# Designing a minibinder for a CGNR zinc finger protein

The starting design is a helical minibinder of 64 residues that finds no well-defined position on its target, a zinc finger CGNR domain-containing protein from Jiangella. Nothing here was measured: all structures and outcomes are computed predictions.

Target sequence: MTPPCCNGIVHFNHYSDEGAQLAAAVVNTRLDSPADIVALAAEHYLLLEHAPTDDDVAGLRRWRAALAGVVDAPTPEARIEALNRLLARGTAHPRISLHNGPPHVHFRPDDVPPERQFAAITAFGLAWFLTQRGLHRLARCAADDCTIAFADVTRNGRQRYCSPRCANRAAVRRHRARPSAP

Starting binder: MDIIEKISKMDLDELADFVKEAAEMDFDKLKQLIDELVSKNKLSKEQRKTIYAALYAYIFSKQK

Predicted structure:
């Protein structure tokens, strides 16, 4: 049987695309206040264990920069090195938790600040995703004037744009740029 | 109509009130119910956001 945690709202599935998707979302978020952390967690179904503080905002902004370093790594080797630094900073030894559900393995202590929750989930989730699905599957949108980071969860692994909207804009621009037939 | 179907038809204000009241009554049971709703794909994106906002309000209030 597949593990029961794949769709749970109250505990995160570390062995799925969800951690990588959250990592990209962190990169894309302004993070101006604790409310932004709550909104980000809610959007990605991460149950926060403590109310975010201004210290969490500052910490998560620093973590966002570290995540962006993985997105923007210039070579596969640099990306692996950046991922290993994320793992060292963001995770702790594996342990069994009963917090918020059935027994499960996670890579941080229970009852940690929101910044620590995000760090562990995104570090492990991104490392798992990229090693399972392909190191190339983390990128910025190819559309002009767009800097959105994304994790490519498509079957073929050839996603170029962060969204159908950006893909459609690029297609329309290519069509309009075609020379007119006489 | 079972409890899952009833919850899935609540408007957002009703849903927020339900989550707040249910959390005070039995938070662990509420979490199980929400997991079931999600697993059965019975919740819209807006309903999920509303549920999480109410859950956070409860959780954060307990940490004074």
């Amino acid at each position: 049987m597949t593990p029961p945690c794949c769709n749970g709202i109250v505990h995160f599935n570390h062995y799925s695309d969800e951690g990588a998707q959250l990592a990209a979302a962190v990169v894309n978020t302004r993070l101006d206040s604790p409310a932004d952390i709550v909104a980000l967690a809610a959007e990605h179904y991460l149950l926060l264990e403590h109310a975010p503080t201004d210290d969490d905002v500052a910490g998560l902004r620093r973590w966002r920069a570290a995540l962006a370093g993985v997105v923007d790594a210039p070579t596969p080797e640099a990306r692996i090195e950046a991922l290993n630094r994320l793992l060292a900073r963001g995770t702790a030894h594996p342990r069994i938790s009963l917090h918020n559900g059935p027994p499960h393995v996670h890579f941080r202590p229970d009852d940690v600040p929101p910044e620590r929750q995000f760090a562990a989930i995104t570090a492990f989730g991104l490392a798992w995703f990229l090693t399972q699905r392909g190191l190339h599957r983390l990128a910025r949108c190819a559309a002009d004037d767009c800097t959105i980071a994304f994790a490519d969860v498509t079957r073929n692994g050839r996603q170029r744009y962060c969204s159908p909207r950006c893909a459609n804009r690029a297609a329309v621009r290519r069509h309009r740029a075609r020379p007119s037939a006489p | 109509m079972d409890i899952i179907e009833k919850i899935s038809k609540m408007d957002l204000d009703e849903l927020a009130d339900f989550v707040k009241e249910a959390a005070e009554m039995d938070f662990d049971k509420l979490k199980q119910l929400i997991d079931e709703l999600v697993s059965k794909n019975k919740l819209s994106k807006e309903q999920r956001k509303t549920i999480y906002a109410a859950l956070y309000a409860y959780i954060f209030s307990k940490q004074k």

Each trial mutates the parent sequence, meaning the best design so far, and is compared with it. Mutations always refer to the binder.

## 1. What does Y56I do in helix 4?

Predicted affinity rises, and this variant becomes the parent sequence. The binder now takes up a defined position, with I56 against target A41, A42 and L47. A compact aliphatic side chain may fit this nonpolar patch better than bulky tyrosine, though the start offers no reliable contacts for comparison.

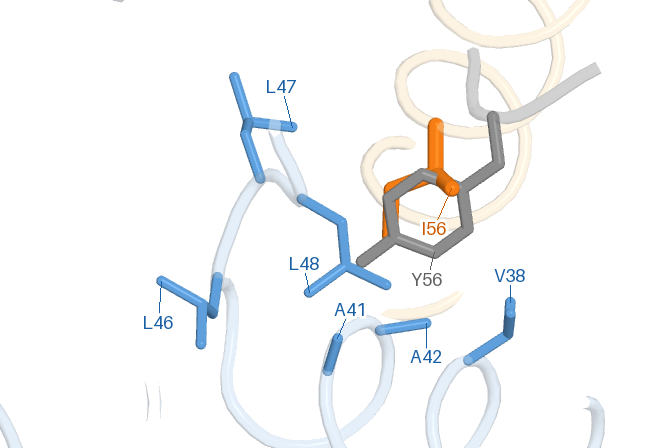
Y56I, with the old side chain in gray, the new one in orange and target residues, including A41, A42 and L47, in blue. Throughout, dashed lines are the polar contacts of just the one model drawn; the text counts only contacts that most of the models share.

## 2. How does the neighboring mutation L55M fare?

It is computed to be favorable and is carried forward. Leucine and methionine at this helix 4 position both rest against target L47. Flexible methionine might adapt better to that leucine, but the contacts alone do not explain the gain.

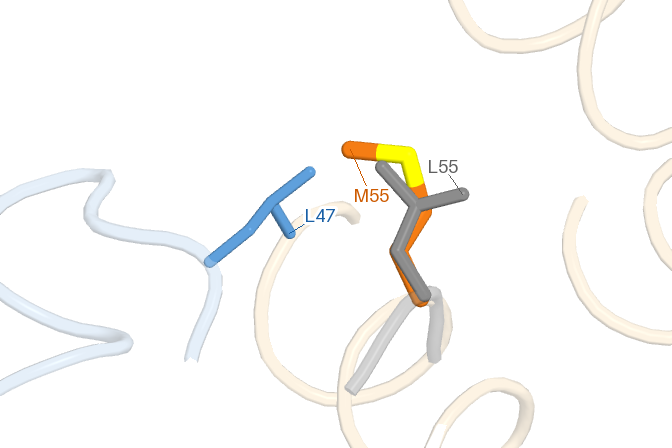
L55M shown with target L47.

## 3. What follows from R48M/Y52L in helix 4?

The pair is predicted to be severely damaging, so the parent sequence stays. Binder R48 forms a salt bridge with target E18 and leans on Y45, while binder Y52 lies against target A42, Y45 and L47. With both replaced, the binder cannot be placed reliably. Losing the charge, the aromatic ring or both could be responsible.

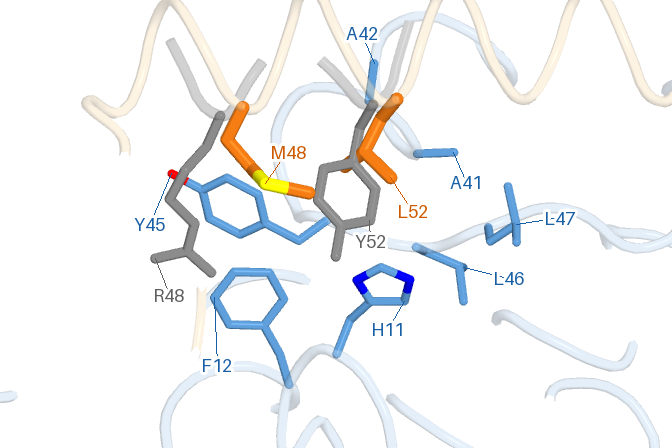
R48M/Y52L with target residues including A42, Y45 and L47.

## 4. What is the effect of Y52F/I56N?

The binder is more likely to bind, by the model, and both helix 4 mutations are kept. F52, lacking tyrosine's hydroxyl, still meets target Y45 and L47 and trades A42 for L46. N56 gives up isoleucine's contacts with target A41 and A42, stays against L47 and hydrogen bonds to the backbone of L46 and L48. Farther along, binder Q63 gains a hydrogen bond to target H50.

Loops often leave backbone groups free to pair with a side-chain amide, which may be why asparagine suits this spot. Neither mutation is tested alone, however, so the gain belongs to the pair.

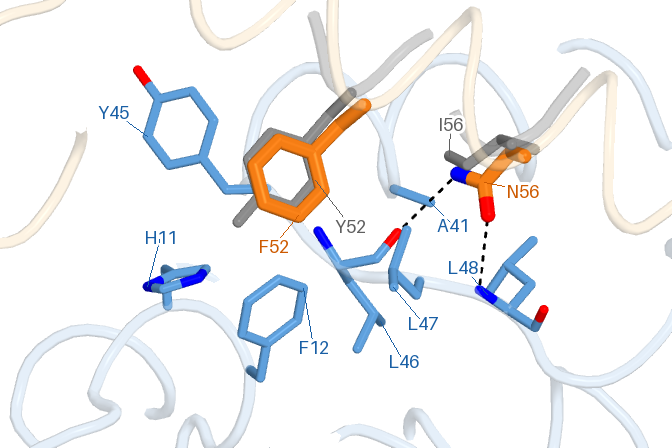
Y52F/I56N with target residues including Y45, L46, L47 and L48.

## 5. How does helix 4 respond to R48Y/N56R?

Predicted affinity falls sharply, and neither mutation is kept. In the parent sequence, R48 touches target Y45 and N56 bonds to the target's loop backbone, whereas the variant has no settled position. Arginine may be too long to reproduce asparagine's hydrogen bonds, although the new ring at position 48 could also interfere.

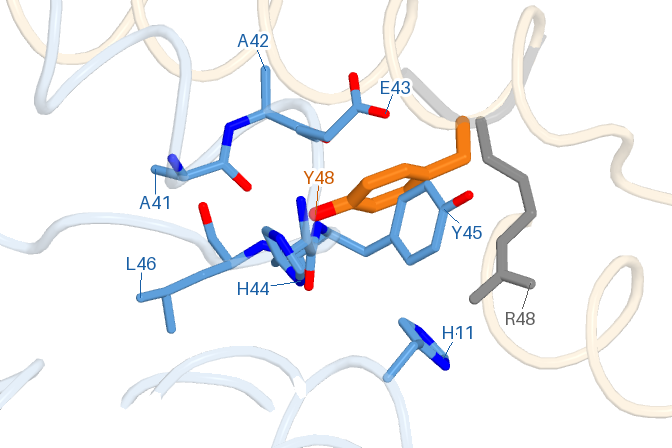
R48Y, laid onto the earlier design's pose, with target residues including H44, Y45 and L46.

## 6. What happens with F60L, late in helix 4?

This mutation is computed to be strongly unfavorable and is dropped. F60 nestles among target V38, L48, H50, A51 and P52. Leucine reaches only V38 and A51, and binder Q63 also loses its hydrogen bond to target H50. Being hydrophobic is apparently not enough here: the site seems to need the breadth of a ring.

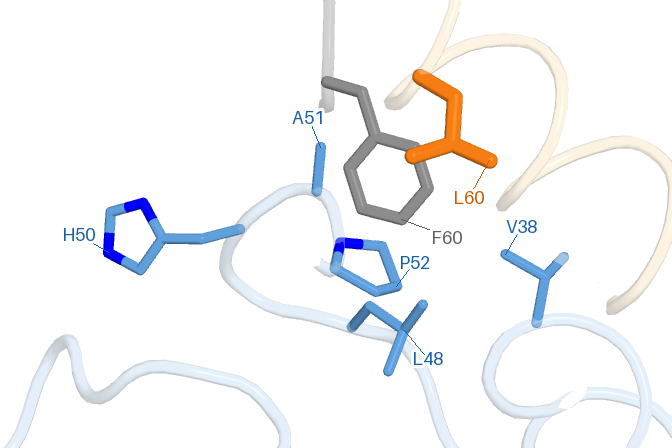
F60L with target V38, L48, H50, A51 and P52.

## 7. What comes of D35I/N56K?

By the model, the variant is far less likely to bind, and the parent sequence stands. D35 in helix 3 lies against target I9, and N56 bonds to the backbone of target L46 and L48. After the mutations, no dependable arrangement emerges. As in trial 5, a long, positive side chain replaces asparagine, which suggests a poor fit at position 56, though each case includes another mutation.

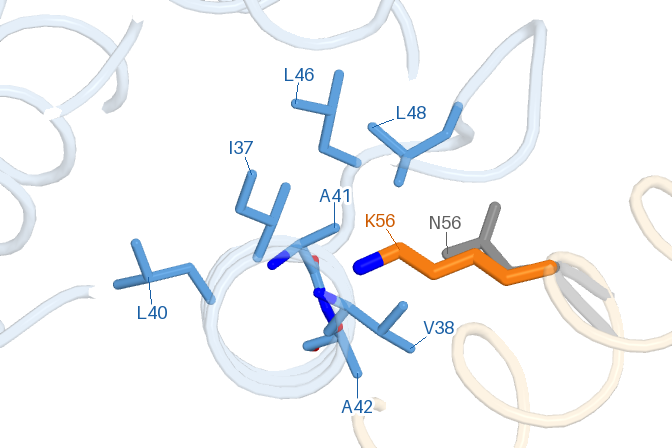
N56K, laid onto the earlier design's pose, with target residues including A41, L46 and L48.

## 8. What does Q63R do in the binder's C-terminal loop?

Predicted affinity falls, so glutamine stays. Q63 rests on target H50 and hydrogen bonds to it. Arginine turns instead to target E49, bonding to its backbone, and forms a salt bridge with target D111. These new interactions apparently fail to make up for leaving H50, perhaps because exposed charges are already well satisfied by water.

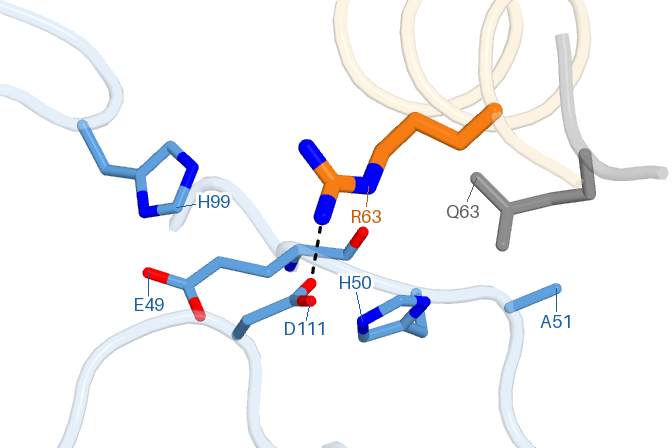
Q63R with target residues including E49, H50 and D111.

## 9. How does V38I/A53L fare?

The pair is predicted to be advantageous and joins the parent sequence. In helix 3, binder V38 has no consistent target partner, but the longer isoleucine reaches target H11. In helix 4, A53 only grazes target A42, while leucine sits against it. Each larger side chain plausibly fills spare room at the interface, although their contributions cannot be separated.

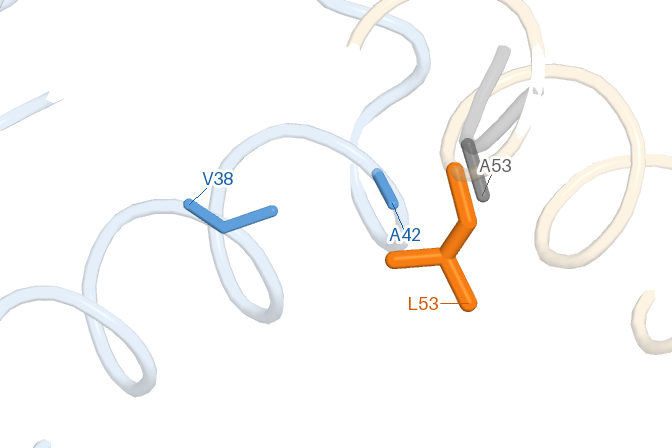
A53L with target V38 and A42.

## 10. What is the effect of D35S/I59V?

Together they are computed to be unfavorable and are set aside. D35 in helix 3 now hydrogen bonds to target H11 and lies against H11 and F12. The shorter serine loses that bond and merely brushes I9 and F12. In helix 4, valine keeps isoleucine's contact with target L47.

Binder F27 and I38 gain contacts with target L47 and Y45, respectively, without offsetting the loss. The missing hydrogen bond is a plausible cause, but the smaller side chain at position 59 may matter too.

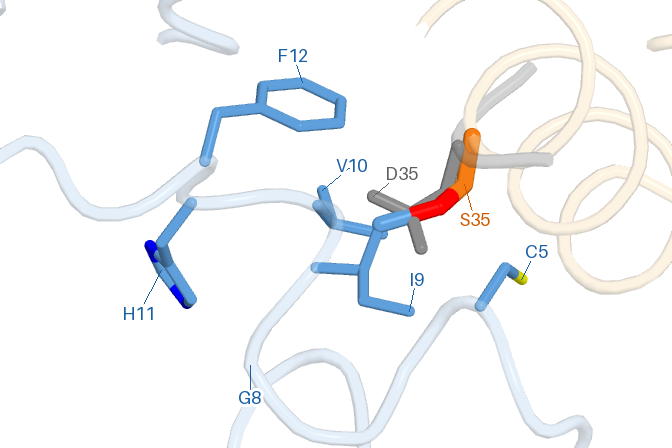
D35S with target residues including I9, H11 and F12.

## 11. What follows from F52W/F60E in helix 4?

Predicted affinity falls steeply, leaving the parent sequence in place. F52 sits among target F12, A42, Y45, L46 and L47, and F60 occupies the site between target V38 and P52. The variant no longer docks in a definite way. Tryptophan may crowd the first site and glutamate may bring an unwelcome charge to the second, but this trial cannot distinguish the two.

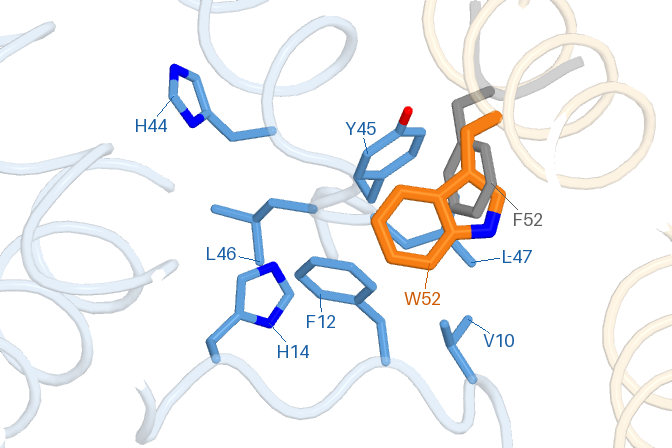
F52W with target residues including F12, Y45, L46 and L47.

## 12. How does helix 3 respond to S39E?

The mutation is predicted to be tolerated, with no clear gain, and is not adopted. S39 only skims target H11, and glutamate finds no lasting partner. Binder K31 also loses its contact with target F12, at little apparent cost. Position 39 seems to lie at the rim of the interface, where a charge can face water.

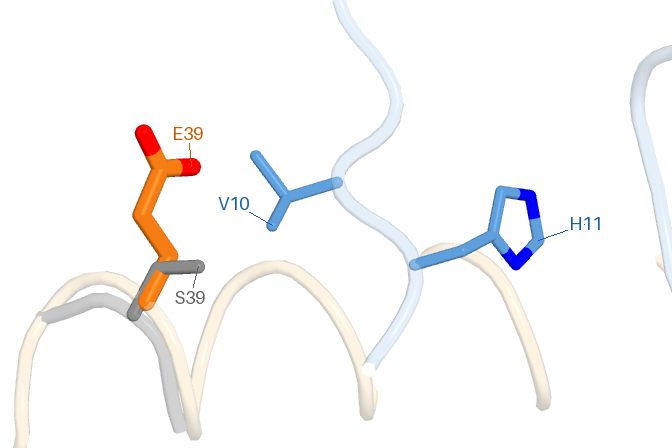
S39E with target V10 and H11.

## 13. What does F60E do alone?

It makes the design much less likely to bind, by the model, and F60 is retained. Of the ring's target partners, V38, L48, H50, A51 and P52, glutamate keeps only A51. Elsewhere, binder K31 leaves target F12 and binder F27 meets target L47.

A carboxylate is probably a poor substitute for a ring in this largely nonpolar site. F60E could therefore explain much of trial 11, leaving the effect of F52W uncertain.

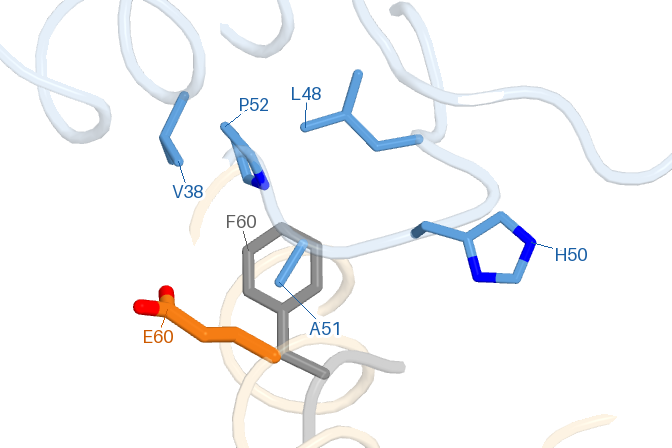
F60E with target V38, L48, H50, A51 and P52.

## 14. What happens with S39T?

Predicted affinity is essentially unchanged, and the parent sequence keeps serine. Threonine adds a methyl group but makes the same glancing contact with target H11. Together with S39E, this suggests that little depends on this helix 3 side chain.

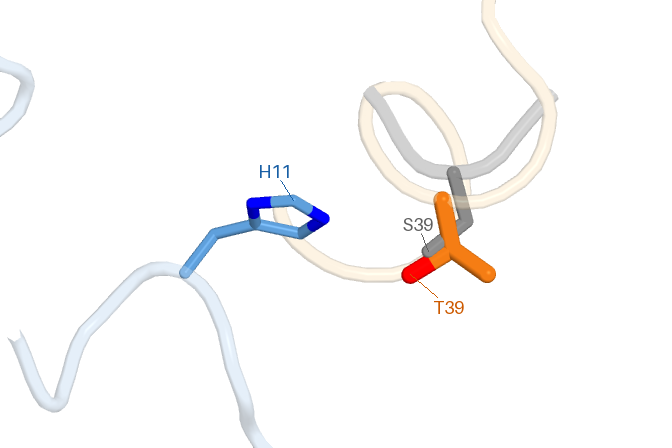
S39T shown with target H11.

## 15. What comes of F27Y/L53F?

The combination is predicted to be damaging and is not carried forward. In helix 3, either ring at position 27 just brushes target L47. In helix 4, L53 rests on target A42, whereas phenylalanine meets target V38 instead. Binder K49 loses its salt bridge with target E43, and binder K31 and F52 lose contact with target L47 and L46, respectively. The bulkier residue at 53 may nudge the helix out of place, though the added hydroxyl at 27 cannot be ruled out.

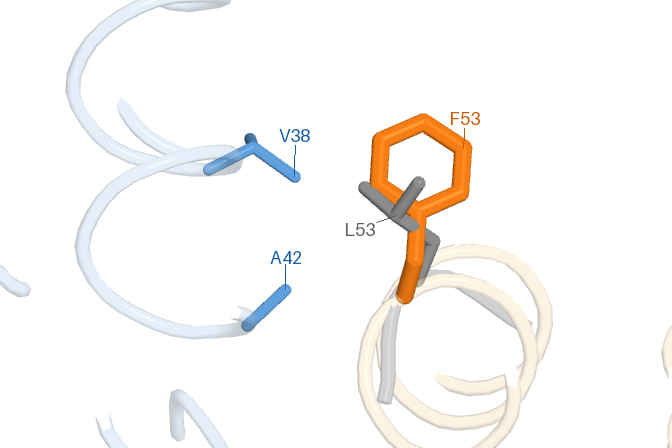
L53F with target V38 and A42.

## 16. How does F60L/Q63L fare?

This pair is computed to be unfavorable, so the parent sequence is unchanged. L60 touches only target A51, leaving the rest of phenylalanine's site. L63 still rests on target H50, but its side chain cannot make glutamine's hydrogen bonds to H50 and the backbone of E49 and A51. Both losses probably contribute. The drop is milder than for F60L alone, but the parent sequences differ, so this does not show that Q63L compensates.

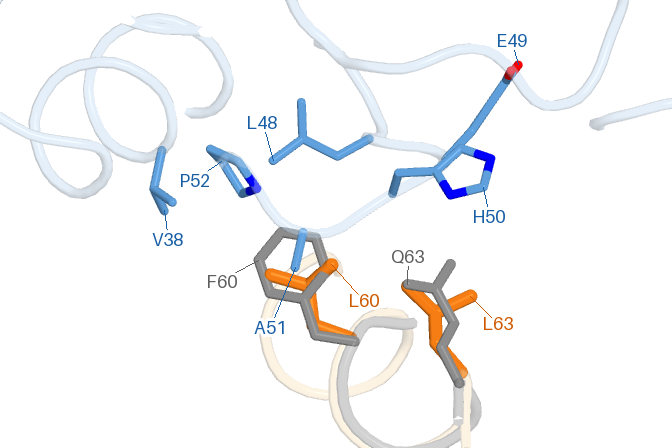
F60L/Q63L with target residues including V38, E49, H50 and A51.

## 17. What is the effect of I59V/F60G in helix 4?

Predicted affinity falls a long way, and both mutations are discarded. Position 59 shifts from target L47 to H50, and glycine, with no side chain to fill the F60 site, only grazes A51. Binder Q63 loses its bond to the target E49 backbone, while binder F27 gains contact with target L47. Removing the ring is the likeliest cause, given the single mutations at position 60, and glycine may also loosen the helix.

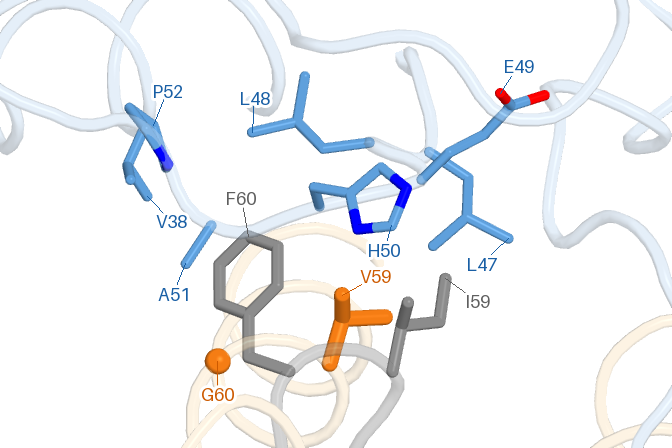
I59V/F60G with target residues including V38, L47, H50 and A51.

## The resulting design and what the target wants

The best design comes from trial 9 and carries V38I/Y52F/A53L/L55M/Y56N relative to the start. By the model, it is far more likely to bind than the starting design, and its interface is predicted with confidence.

Final binder: MDIIEKISKMDLDELADFVKEAAEMDFDKLKQLIDELISKNKLSKEQRKTIFLAMNAYIFSKQK

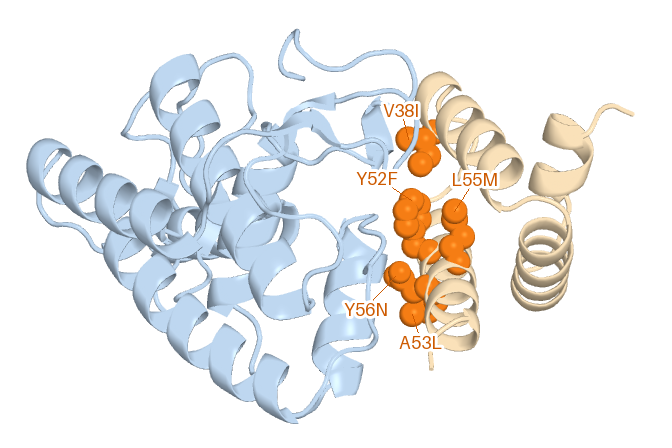
The whole final complex, with the target in pale blue, the binder in pale orange and side chains that differ from the start as orange spheres.

The predictions favor a binder that lays helix 4 along the target loop from Y45 to P52. The clearest preference is for phenylalanine at binder position 60, spanning target V38, L48, H50, A51 and P52. Binder F52, M55 and I59 gather nonpolar side chains around target L47, and binder L53 covers target A42.

Polar contacts complete the modelled fit. Amides suit binder positions 56 and 63, where they bond to the target's loop backbone and, for Q63, to H50. Binder K49 pairs with target E43, and binder R48 leans on target Y45. From helix 3, K31, I34, D35 and I38 cover target H11 and F12, with D35 supplying a hydrogen bond, while position 39 accepts each polar residue tried.

Above all, the predictions disfavor a smaller or charged side chain at position 60, and they also argue against arginine at 63. Evidence from paired mutations adds more tentative cautions: avoid long, positive residues at 56, an aromatic ring at 53, and giving up the aspartate at 35, the arginine at 48 or the ring at 52.